Shaping a minibinder against a NERD domain-containing protein

A valine on one of the target's strands sits at the centre of this binding site, where both a strand and a helix of the binder reach it. The target is a NERD domain-containing protein from Massilia sp. YMA4, possibly a single domain of it, and the binder is an 88-residue miniprotein. All structures and binding effects described here are computed predictions, not experimental findings.

The target sequence is: MNDWFSRHLLPYVAICQAPGSFAPLFRGAVKRPDFLMLVEGVGLLAIDAKNKKCSHGFTLELETELKKAVAFERLFRLPLWYAFSDCDAGMDGWYRISALKAVEVGMTRTATDSKLAFLAIELKHFEHIRIPADLAKLYTHRAGRYERLRDLGG

The starting binder sequence is: HRKVKFRLRKKGNRLKVKITVTDDGEEDSLEMEMVLPGVKFSDEDFEEEIDLDDFPAFFAKHFKNLSPRLRFFIGIVFFIFFFFLLFS

Predicted complex (target, then binder):
């Protein structure tokens, strides 16, 4: 993910994941994202990067991932995006889904060995991000709605 | 009571920050690296301990030469990290 941001000249913050740099705070109920990013036309957002095998989509654990991601969004009022890269494919882009949409479209399942709940999310619900313009297009409709509401209030 | 130590390392378009908060002998820290295309920092490596109430002056002193958009971005990032460190 760092290399993709740097190749495309996007401003970002990489948050250190070393155990000695954030021990007690990261044991809480709030997700520590891997990155904070400023996207032109969209605003500030948080990104959590996942490198997993893609079969027909990706999975997210409810208690260890999504619950903490939703807590992050509620506390900071910032969107959190999951950025999946297929560990069997090259670094040709990544698949984006917001935590909110993952909860909306994911199919709840239970892991057979741990009995923990997770979401299975079909690949069709992700946006494939290959170039920065793909990021801007994701928010065009949302930005338009926000701008209309702002104009009516003002 | 709430002492905050900053280690700032500026080089090229990169800013490395370590924030350490000490509360009653317990120390929590967070590290991050900001990459800001189009920015050219003079090389700098310093450490400074402040009272949290002095943060606005500290921020203005070290980031006054950046565009208002970038200062706002960095300021919000510091606010998020203070929240993680102070309300764990």
């Amino acid at each position: 993910m760092n290399d993709w941001f740097s190749r495309h000249l996007l401003p970002y913050v990489a948050i250190c994941q070393a155990p000695g740099s954030f021990a007690p705070l990261f044991r809480g109920a709030v997700k520590r994202p891997d990155f904070l990013m400023l996207v032109e036309g969209v605003g500030l957002l948080a990104i959590d990067a996942k490198n997993k095998k893609c079969s027909h989509g990706f999975t997210l654990e409810l208690e260890t991932e999504l619950k903490k991601a939703v807590a992050f969004e509620r506390l900071f009022r910032l969107p959190l995006w999951y950025a999946f890269s297929d560990c069997d494919a090259g670094m040709d882009g990544w698949y984006r889904i917001s935590a909110l949409k993952a909860v909306e479209v994911g199919m709840t399942r239970t892991a057979t060995d741990s009995k923990l709940a997770f979401l299975a999310i079909e690949l069709k619900h992700f946006e494939h991000i290959r170039i920065p313009a793909d990021l801007a297009k994701l928010y065009t409709h949302r930005a338009g709605r926000y701008e209309r509401l702002r104009d009516l209030g003002g | 009571h709430r002492k905050v130590k900053f280690r700032l390392r500026k080089k090229g378009n990169r800013l490395k920050v370590k924030i350490t908060v000490t509360d009653d002998g317990e120390e929590d820290s967070l590290e991050m690296e900001m990459v800001l295309p189009g920015v050219k920092f003079s090389d700098e490596d310093f450490e400074e301990e402040i009272d949290l109430d002095d943060f606005p002056a500290f921020f203005a002193k070290h980031f006054k030469n950046l565009s208002p958009r970038l200062r706002f971005f960095i300021g919000i990032v510091f606010f998020i990290f203070f929240f993680f460190l102070l309300f764990s």

That valine is target Val13. The binder's third strand runs beside it, with binder Glu31, Glu33 and Val35 forming backbone hydrogen bonds to target Cys16, Ala14 and Tyr12, respectively. The binder's second helix covers a hydrophobic surface extending from target Leu38 to Phe76. Each design below is made from the running best, initially the starting binder, and compared with it. Mutations always refer to the binder.

The first design carries p.Ser29Thr in the third strand, where the serine grazes target Gly20 and Ser21. The variant is predicted to bind as tightly as the running best. Its modelled pose is too uncertain to show what the added methyl group does, and serine stays.

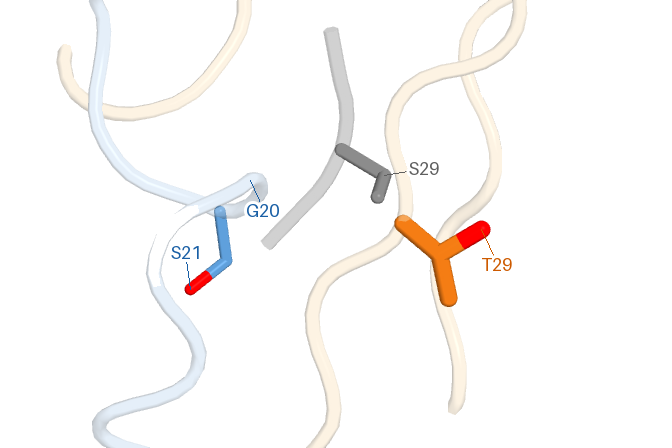
The p.Ser29Thr site, with the old side chain in gray, the new one in orange, and target Gly20 and Ser21 in blue. In every panel, a dashed line is a polar contact in that particular model; the text follows the consensus of the predictions, so the two can differ.

In the second helix, p.Phe83Ile replaces a ring lying against target Leu75 and Phe76. Following this mutation, the complex shows unchanged predicted binding. Isoleucine keeps the contact with target Phe76, suggesting that an aromatic ring is not essential here. The mutation is not carried forward.

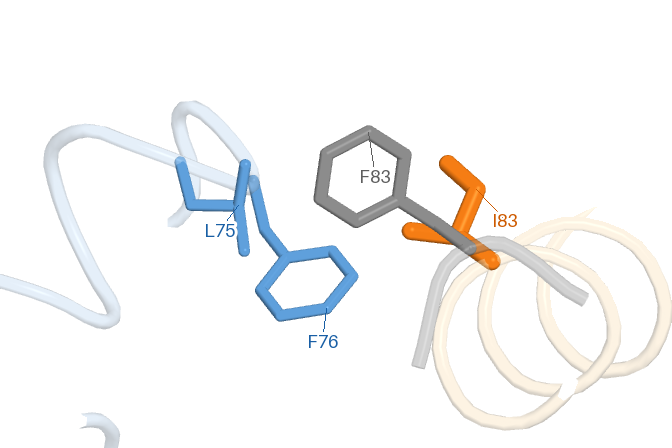
The p.Phe83Ile site with target Leu75 and Phe76.

Further along the helix, p.Leu85Met changes a residue with no consistent target contact. Put simply, the binder is expected to stick just as before. No reliable pose is available for the methionine, and leucine remains.

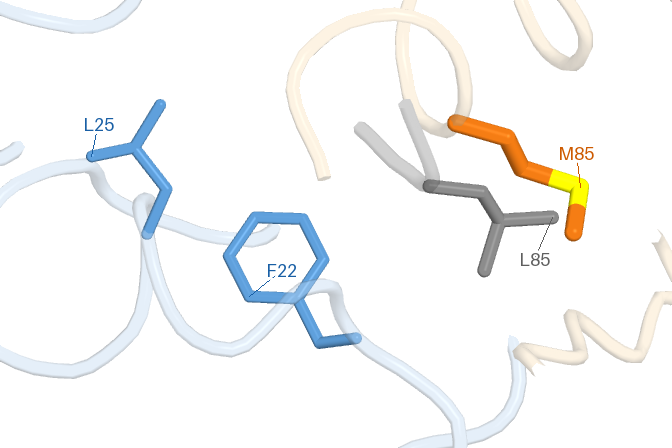
The p.Leu85Met site with target Phe22 and Leu25.

The mutation p.Pro37Val falls in the loop after the third strand, where proline nestles against target Leu9, Leu10 and Pro11. Under this mutation, the computed affinity moves downward, so proline stays. The new contacts cannot be assigned with confidence. Proline restricts its own backbone, and one plausible inference is that this rigidity holds the binder's loop in a shape that fits the target's.

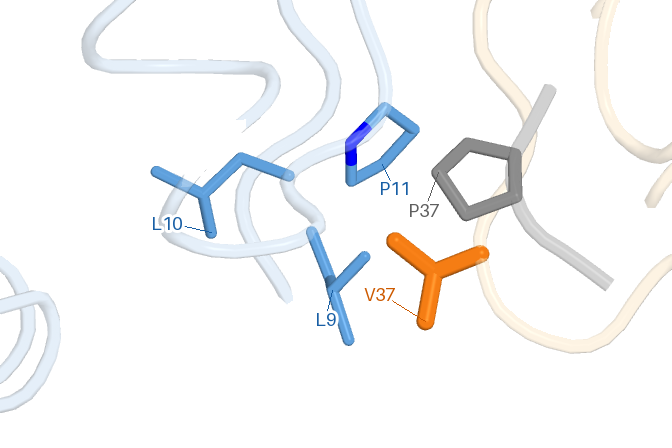
The p.Pro37Val site with target Leu9, Leu10 and Pro11.

Near the start of the third strand, p.Asp28His replaces an aspartate that has no lasting contact with the target. The predicted change in binding is an increase, and this design becomes the running best. His28 rests on target Pro24, while binder Phe73 gains a contact with target Met37. An imidazole ring probably offers proline a better packing surface than a carboxylate does, although removing the negative charge may also matter.

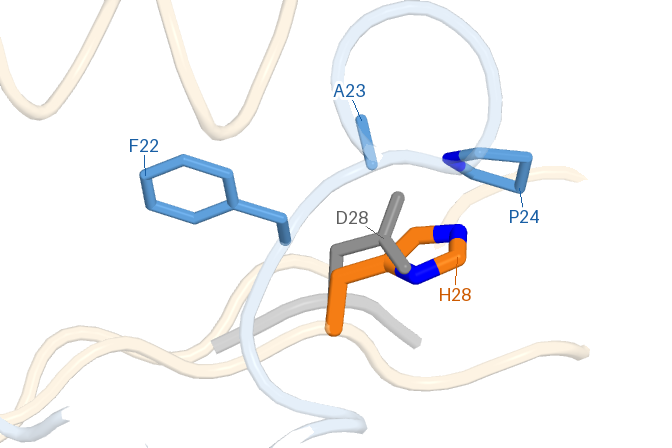
The p.Asp28His site with target Phe22, Ala23 and Pro24.

With His28 in place, p.Phe72Trp enlarges a helix residue that does not steadily engage the target. Placed in the running best, it leaves predicted binding where it was and is set aside. Tryptophan only brushes target Leu38, and binder Phe84 loses contact with target Val30. The larger ring seems to find little extra surface to cover.

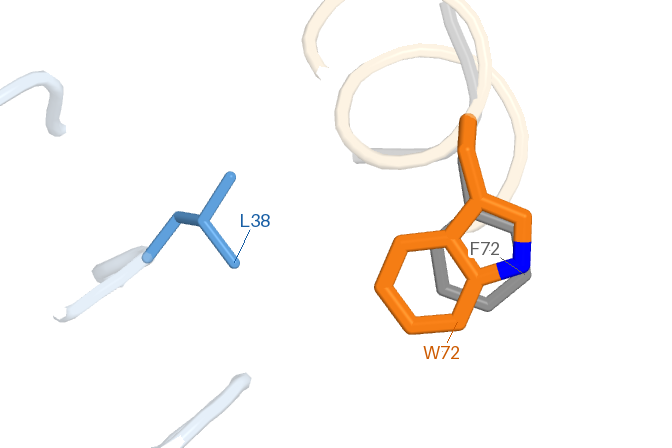
The p.Phe72Trp site with target Leu38.

The mutation p.Phe84Met replaces a ring that contacts a largely aromatic group of target residues: Phe22, Phe26, Val30, Phe72 and Phe76. The variant is predicted to bind more tightly than the running best, and Met84 is carried forward.

Of those partners, methionine keeps target Phe26 and Phe76. Along the strand, binder Ser29 gains hydrogen bonds to the backbone of target Gly20 and Phe22, and the backbone of binder Glu31 bonds to target Ser21. Meanwhile, binder Arg69 loses its packing against target Leu38, and binder Phe73 parts from target Met37 and Leu44. A slimmer, flexible side chain may let the target's loop settle against the binder's strand. Touching more residues does not necessarily mean fitting them better.

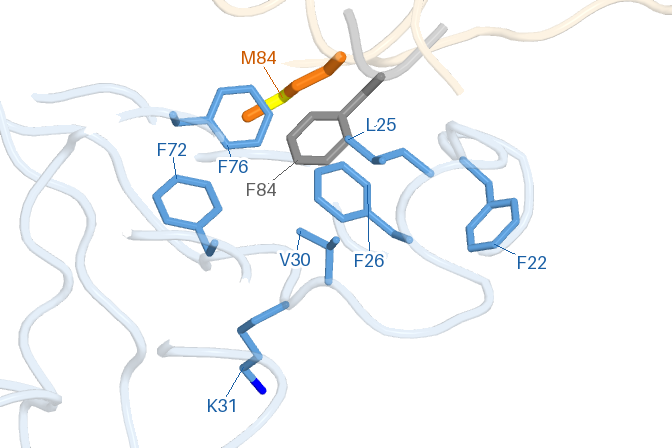
The p.Phe84Met site with target residues including Phe22, Phe26, Val30, Phe72 and Phe76.

The next design combines two helix mutations, p.Leu70Tyr/p.Ile76Met. Binder Leu70 has no regular partner on the target, and binder Ile76 only just reaches target Leu44. Following these mutations, the complex shows improved predicted binding, and both enter the running best.

Tyr70 now lies against target Pro11, and Met76 against target Leu44. Binder Arg69 gains a hydrogen bond to the backbone of target Leu38, and binder Phe73 adds contacts with target Pro11 and Tyr12. The longer side chains plausibly close gaps around this part of the helix, but this design cannot divide the credit between them.

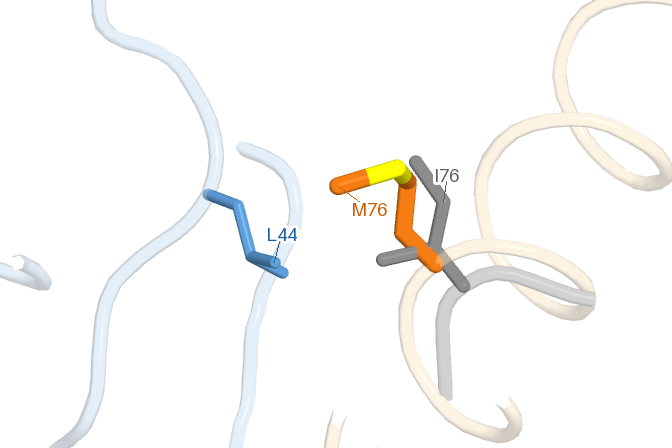
The p.Ile76Met site with target Leu44.

Near the end of the helix, p.Phe87Gly removes a side chain that skims target Leu25. In plain terms, the binder is expected to hold on just as before, and phenylalanine is retained. Glycine makes glancing contacts with target Ala23, Leu25 and Phe26. Binder Phe83 gains target Phe26, and binder Met84 gains target Phe22 and Pro33, while binder Ser29 loses its hydrogen bonds and binder Leu30 leaves target Phe22. Gains along the helix may offset losses along the strand.

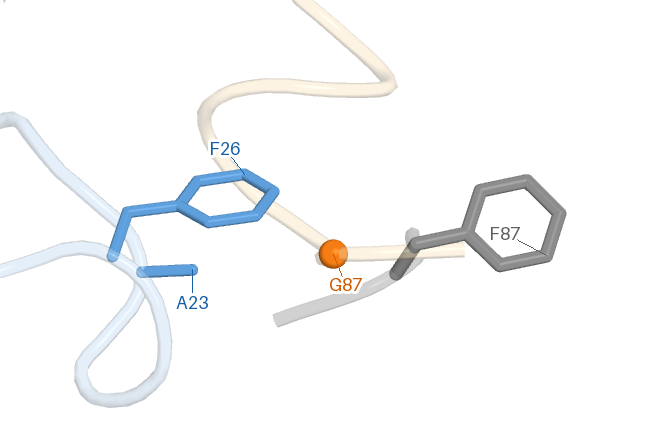
The p.Phe87Gly site with target Ala23 and Phe26.

In the second strand, p.Val21Ala shortens a residue with no stable target contact. The computed affinity does not move. Alanine likewise finds no partner, as expected of a position outside the interface, and valine stays.

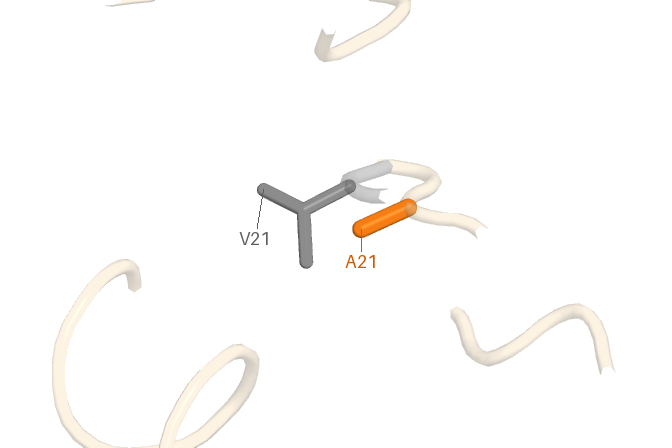
The p.Val21Ala site, with no target residue near enough to draw.

The design p.Phe73Trp/p.Phe83Leu alters two rings on the helix. Binder Phe73 contacts target Pro11, Tyr12, Val13, Met37, Leu38 and Leu44, while binder Phe83 contacts target Leu75 and Phe76. The predicted change in binding is a decrease, and neither mutation is kept.

Trp73 lacks the contacts with target Met37 and Leu44, and Leu83 keeps only target Phe76. Binder Val77 loses target Leu36, and binder Arg69 trades its hydrogen bond to target Leu38 for a salt bridge with target Glu40. Binder Met84 and Phe87 gain target Phe72 and Phe76, respectively. Since position 83 tolerates isoleucine in an earlier design, an oversized tryptophan is the likelier cause, though it is not tested alone.

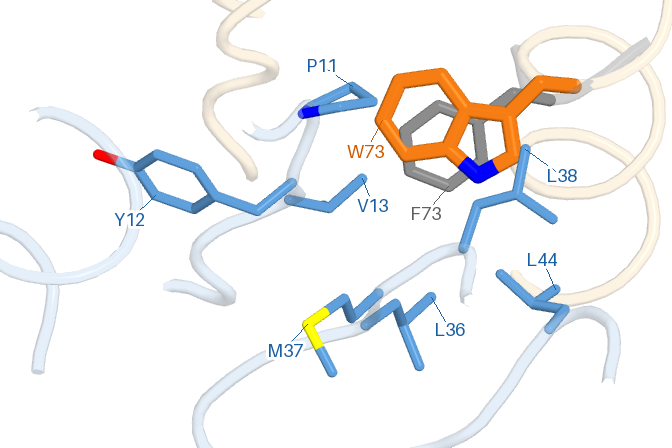
The p.Phe73Trp site with target Pro11, Tyr12, Val13, Leu36, Met37, Leu38 and Leu44.

The mutation p.Ser29Thr returns in a different setting, with the serine now hydrogen bonded to the backbone of target Gly20 and Phe22. Placed in this running best, it leaves modelled binding where it was and is not adopted. Threonine keeps the backbone pairing with target Phe22 but loses the bond to Gly20, and binder Ser88 gains a contact with target Pro24. The lost bond appears dispensable, or easily compensated.

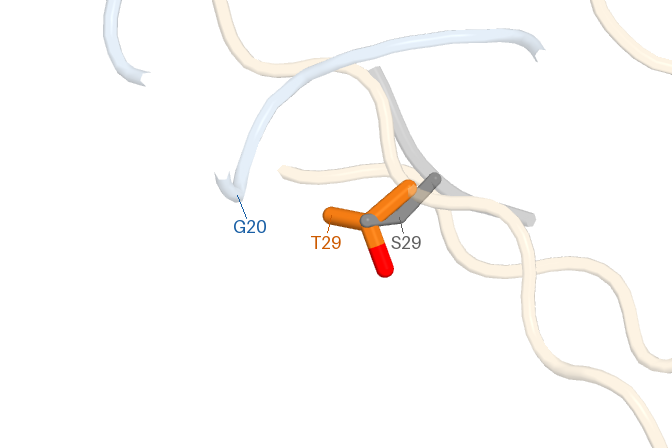
The p.Ser29Thr site with target Gly20.

In the middle of the helix, p.Val77Phe enlarges a residue seated on target Val13 and Leu36. The variant is predicted to bind less tightly than the running best, so valine remains. Phenylalanine keeps both partners and also reaches target Met37 and Leu44, exactly the contacts that binder Phe73 now loses. Binder Arg69 loses its hydrogen bond too, although binder Met84 gains target Phe72. The new ring probably crowds a space that its neighbour already fills.

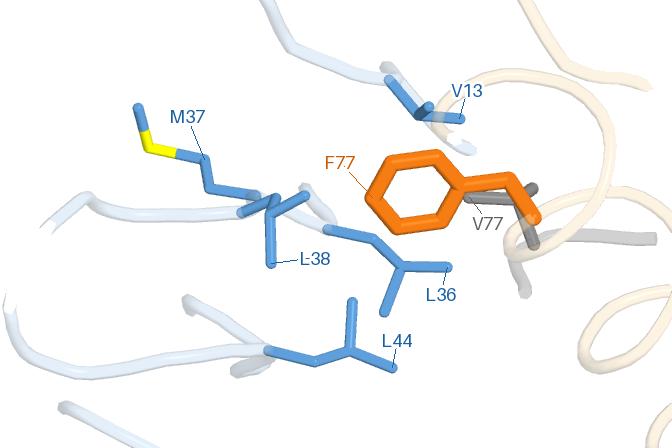
The p.Val77Phe site with target Val13, Leu36, Met37, Leu38 and Leu44.

On the third strand, p.Leu30Met replaces a leucine resting on target Phe22. Following this mutation, the complex shows unchanged computed binding, and leucine stays. Methionine reaches target Phe26 as well as Phe22, while binder Arg69 loses its bond to target Leu38. Either hydrophobic side chain seems adequate, and losing that bond need not by itself weaken predicted binding.

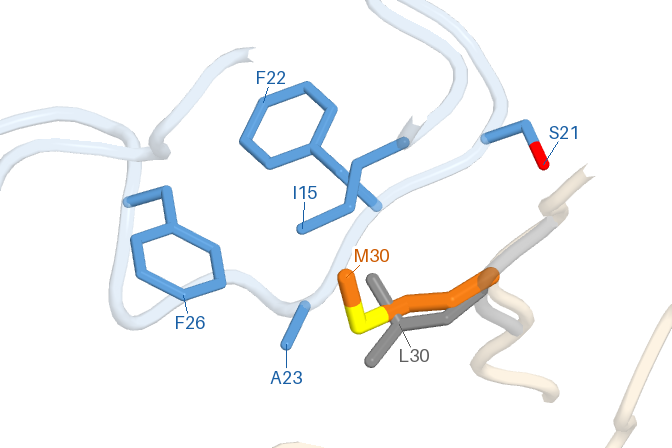
The p.Leu30Met site with target Ile15, Ser21, Phe22, Ala23 and Phe26.

The mutation p.Phe83Thr puts a small polar residue in place of the ring beside target Leu75 and Phe76. Put simply, the binder is predicted to stick as well as before, and the running best stands. Threonine touches both target residues, while binder Leu30 loses target Phe22. Together with the isoleucine result, this suggests that position 83 needs little bulk.

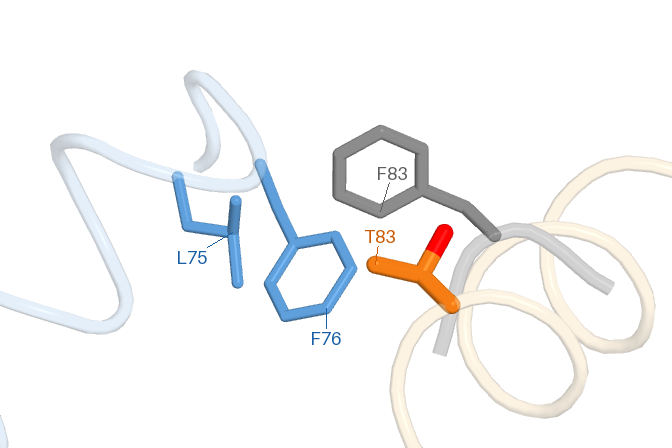
The p.Phe83Thr site with target Leu75 and Phe76.

Nearby, p.Phe81Ile changes the helix residue that covers target Ile15. The modelled affinity holds level, and the mutation is not retained. Isoleucine preserves that contact. Binder Phe83 gains target Phe26, and binder Met84 gains packing with target Phe22 and a backbone hydrogen bond with target Ala23. Binder His28, however, leaves target Pro24, and binder Ser29 loses its hydrogen bonds. The target's loop seems able to lean on either helix or strand to similar effect.

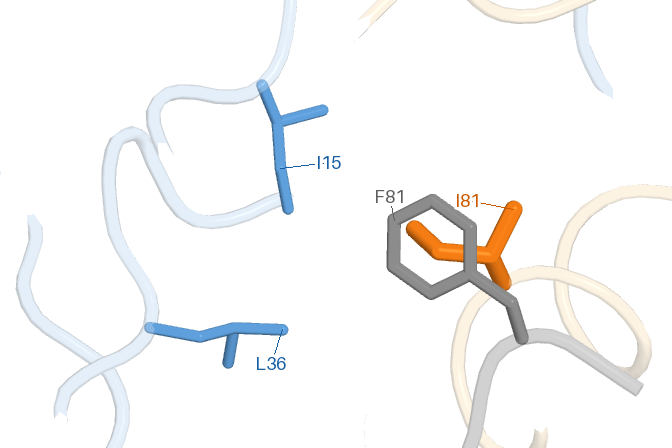
The p.Phe81Ile site with target Ile15 and Leu36.

The design p.Tyr70Leu/p.Phe87His restores leucine where tyrosine lies on target Pro11, and replaces the ring that skims target Leu25. The prediction is no change in binding, and neither mutation is kept. Leu70 makes only faint contact with target Pro11, as does His87 with target Leu25. This hints that Met76 matters more than Tyr70 in their earlier joint gain, although the accompanying histidine prevents a clean separation.

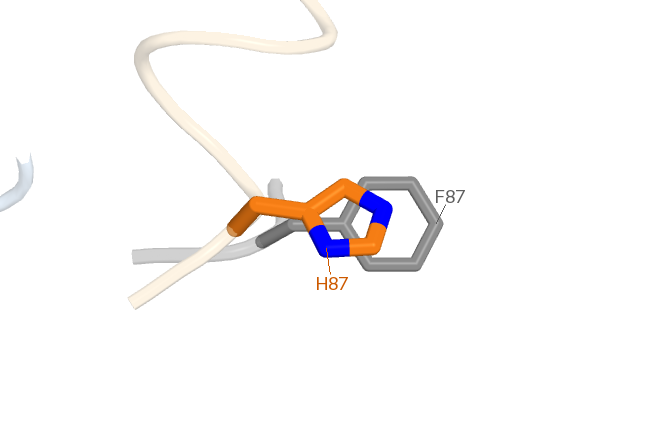
The p.Phe87His site, with no target residue near enough to draw.

The best design overall carries p.Asp28His/p.Leu70Tyr/p.Ile76Met/p.Phe84Met. It is predicted to bind far better than the starting binder, and its interface is modelled with confidence.

Its sequence is: HRKVKFRLRKKGNRLKVKITVTDDGEEHSLEMEMVLPGVKFSDEDFEEEIDLDDFPAFFAKHFKNLSPRYRFFIGMVFFIFFFMLLFS

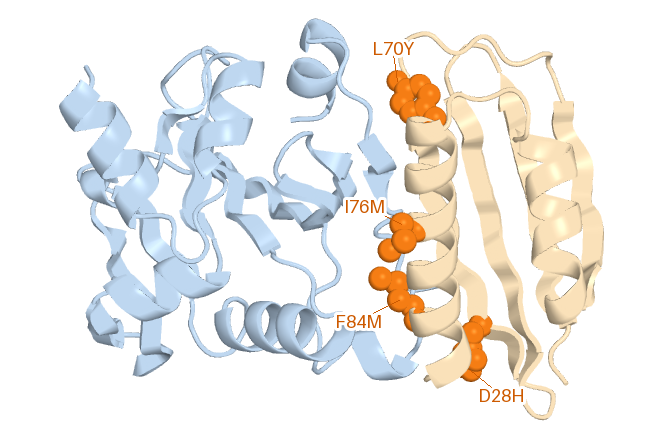
The whole final complex, with the target in pale blue, the binder in pale orange, and side chains that differ from the start as orange spheres.

Against this target, the predictions favor a binder that pairs a strand with the target's backbone and lays a hydrophobic helix alongside. Binder positions 29, 31, 33 and 35 supply the backbone bonds, while binder Met32, Met34, Phe73 and Val77 surround target Val13. At the ends of the binder's strand, histidine is preferred to aspartate at position 28, and proline to valine at 37.

On the helix, the predictions favor phenylalanine at 73, compact valine at 77, and flexible methionine at 84, facing target Phe26 and Phe76. Methionine at 76 and tyrosine at 70 are favored as a pair, and binder Ile80 adds packing against target Phe76 and Leu78. Binder positions 30 and 81 accept the other hydrophobic residues tried, and 83 and 87 tolerate much smaller ones. The changes to avoid are giving up the loop proline and adding bulk at the centre of the helix, at position 77 and probably at 73.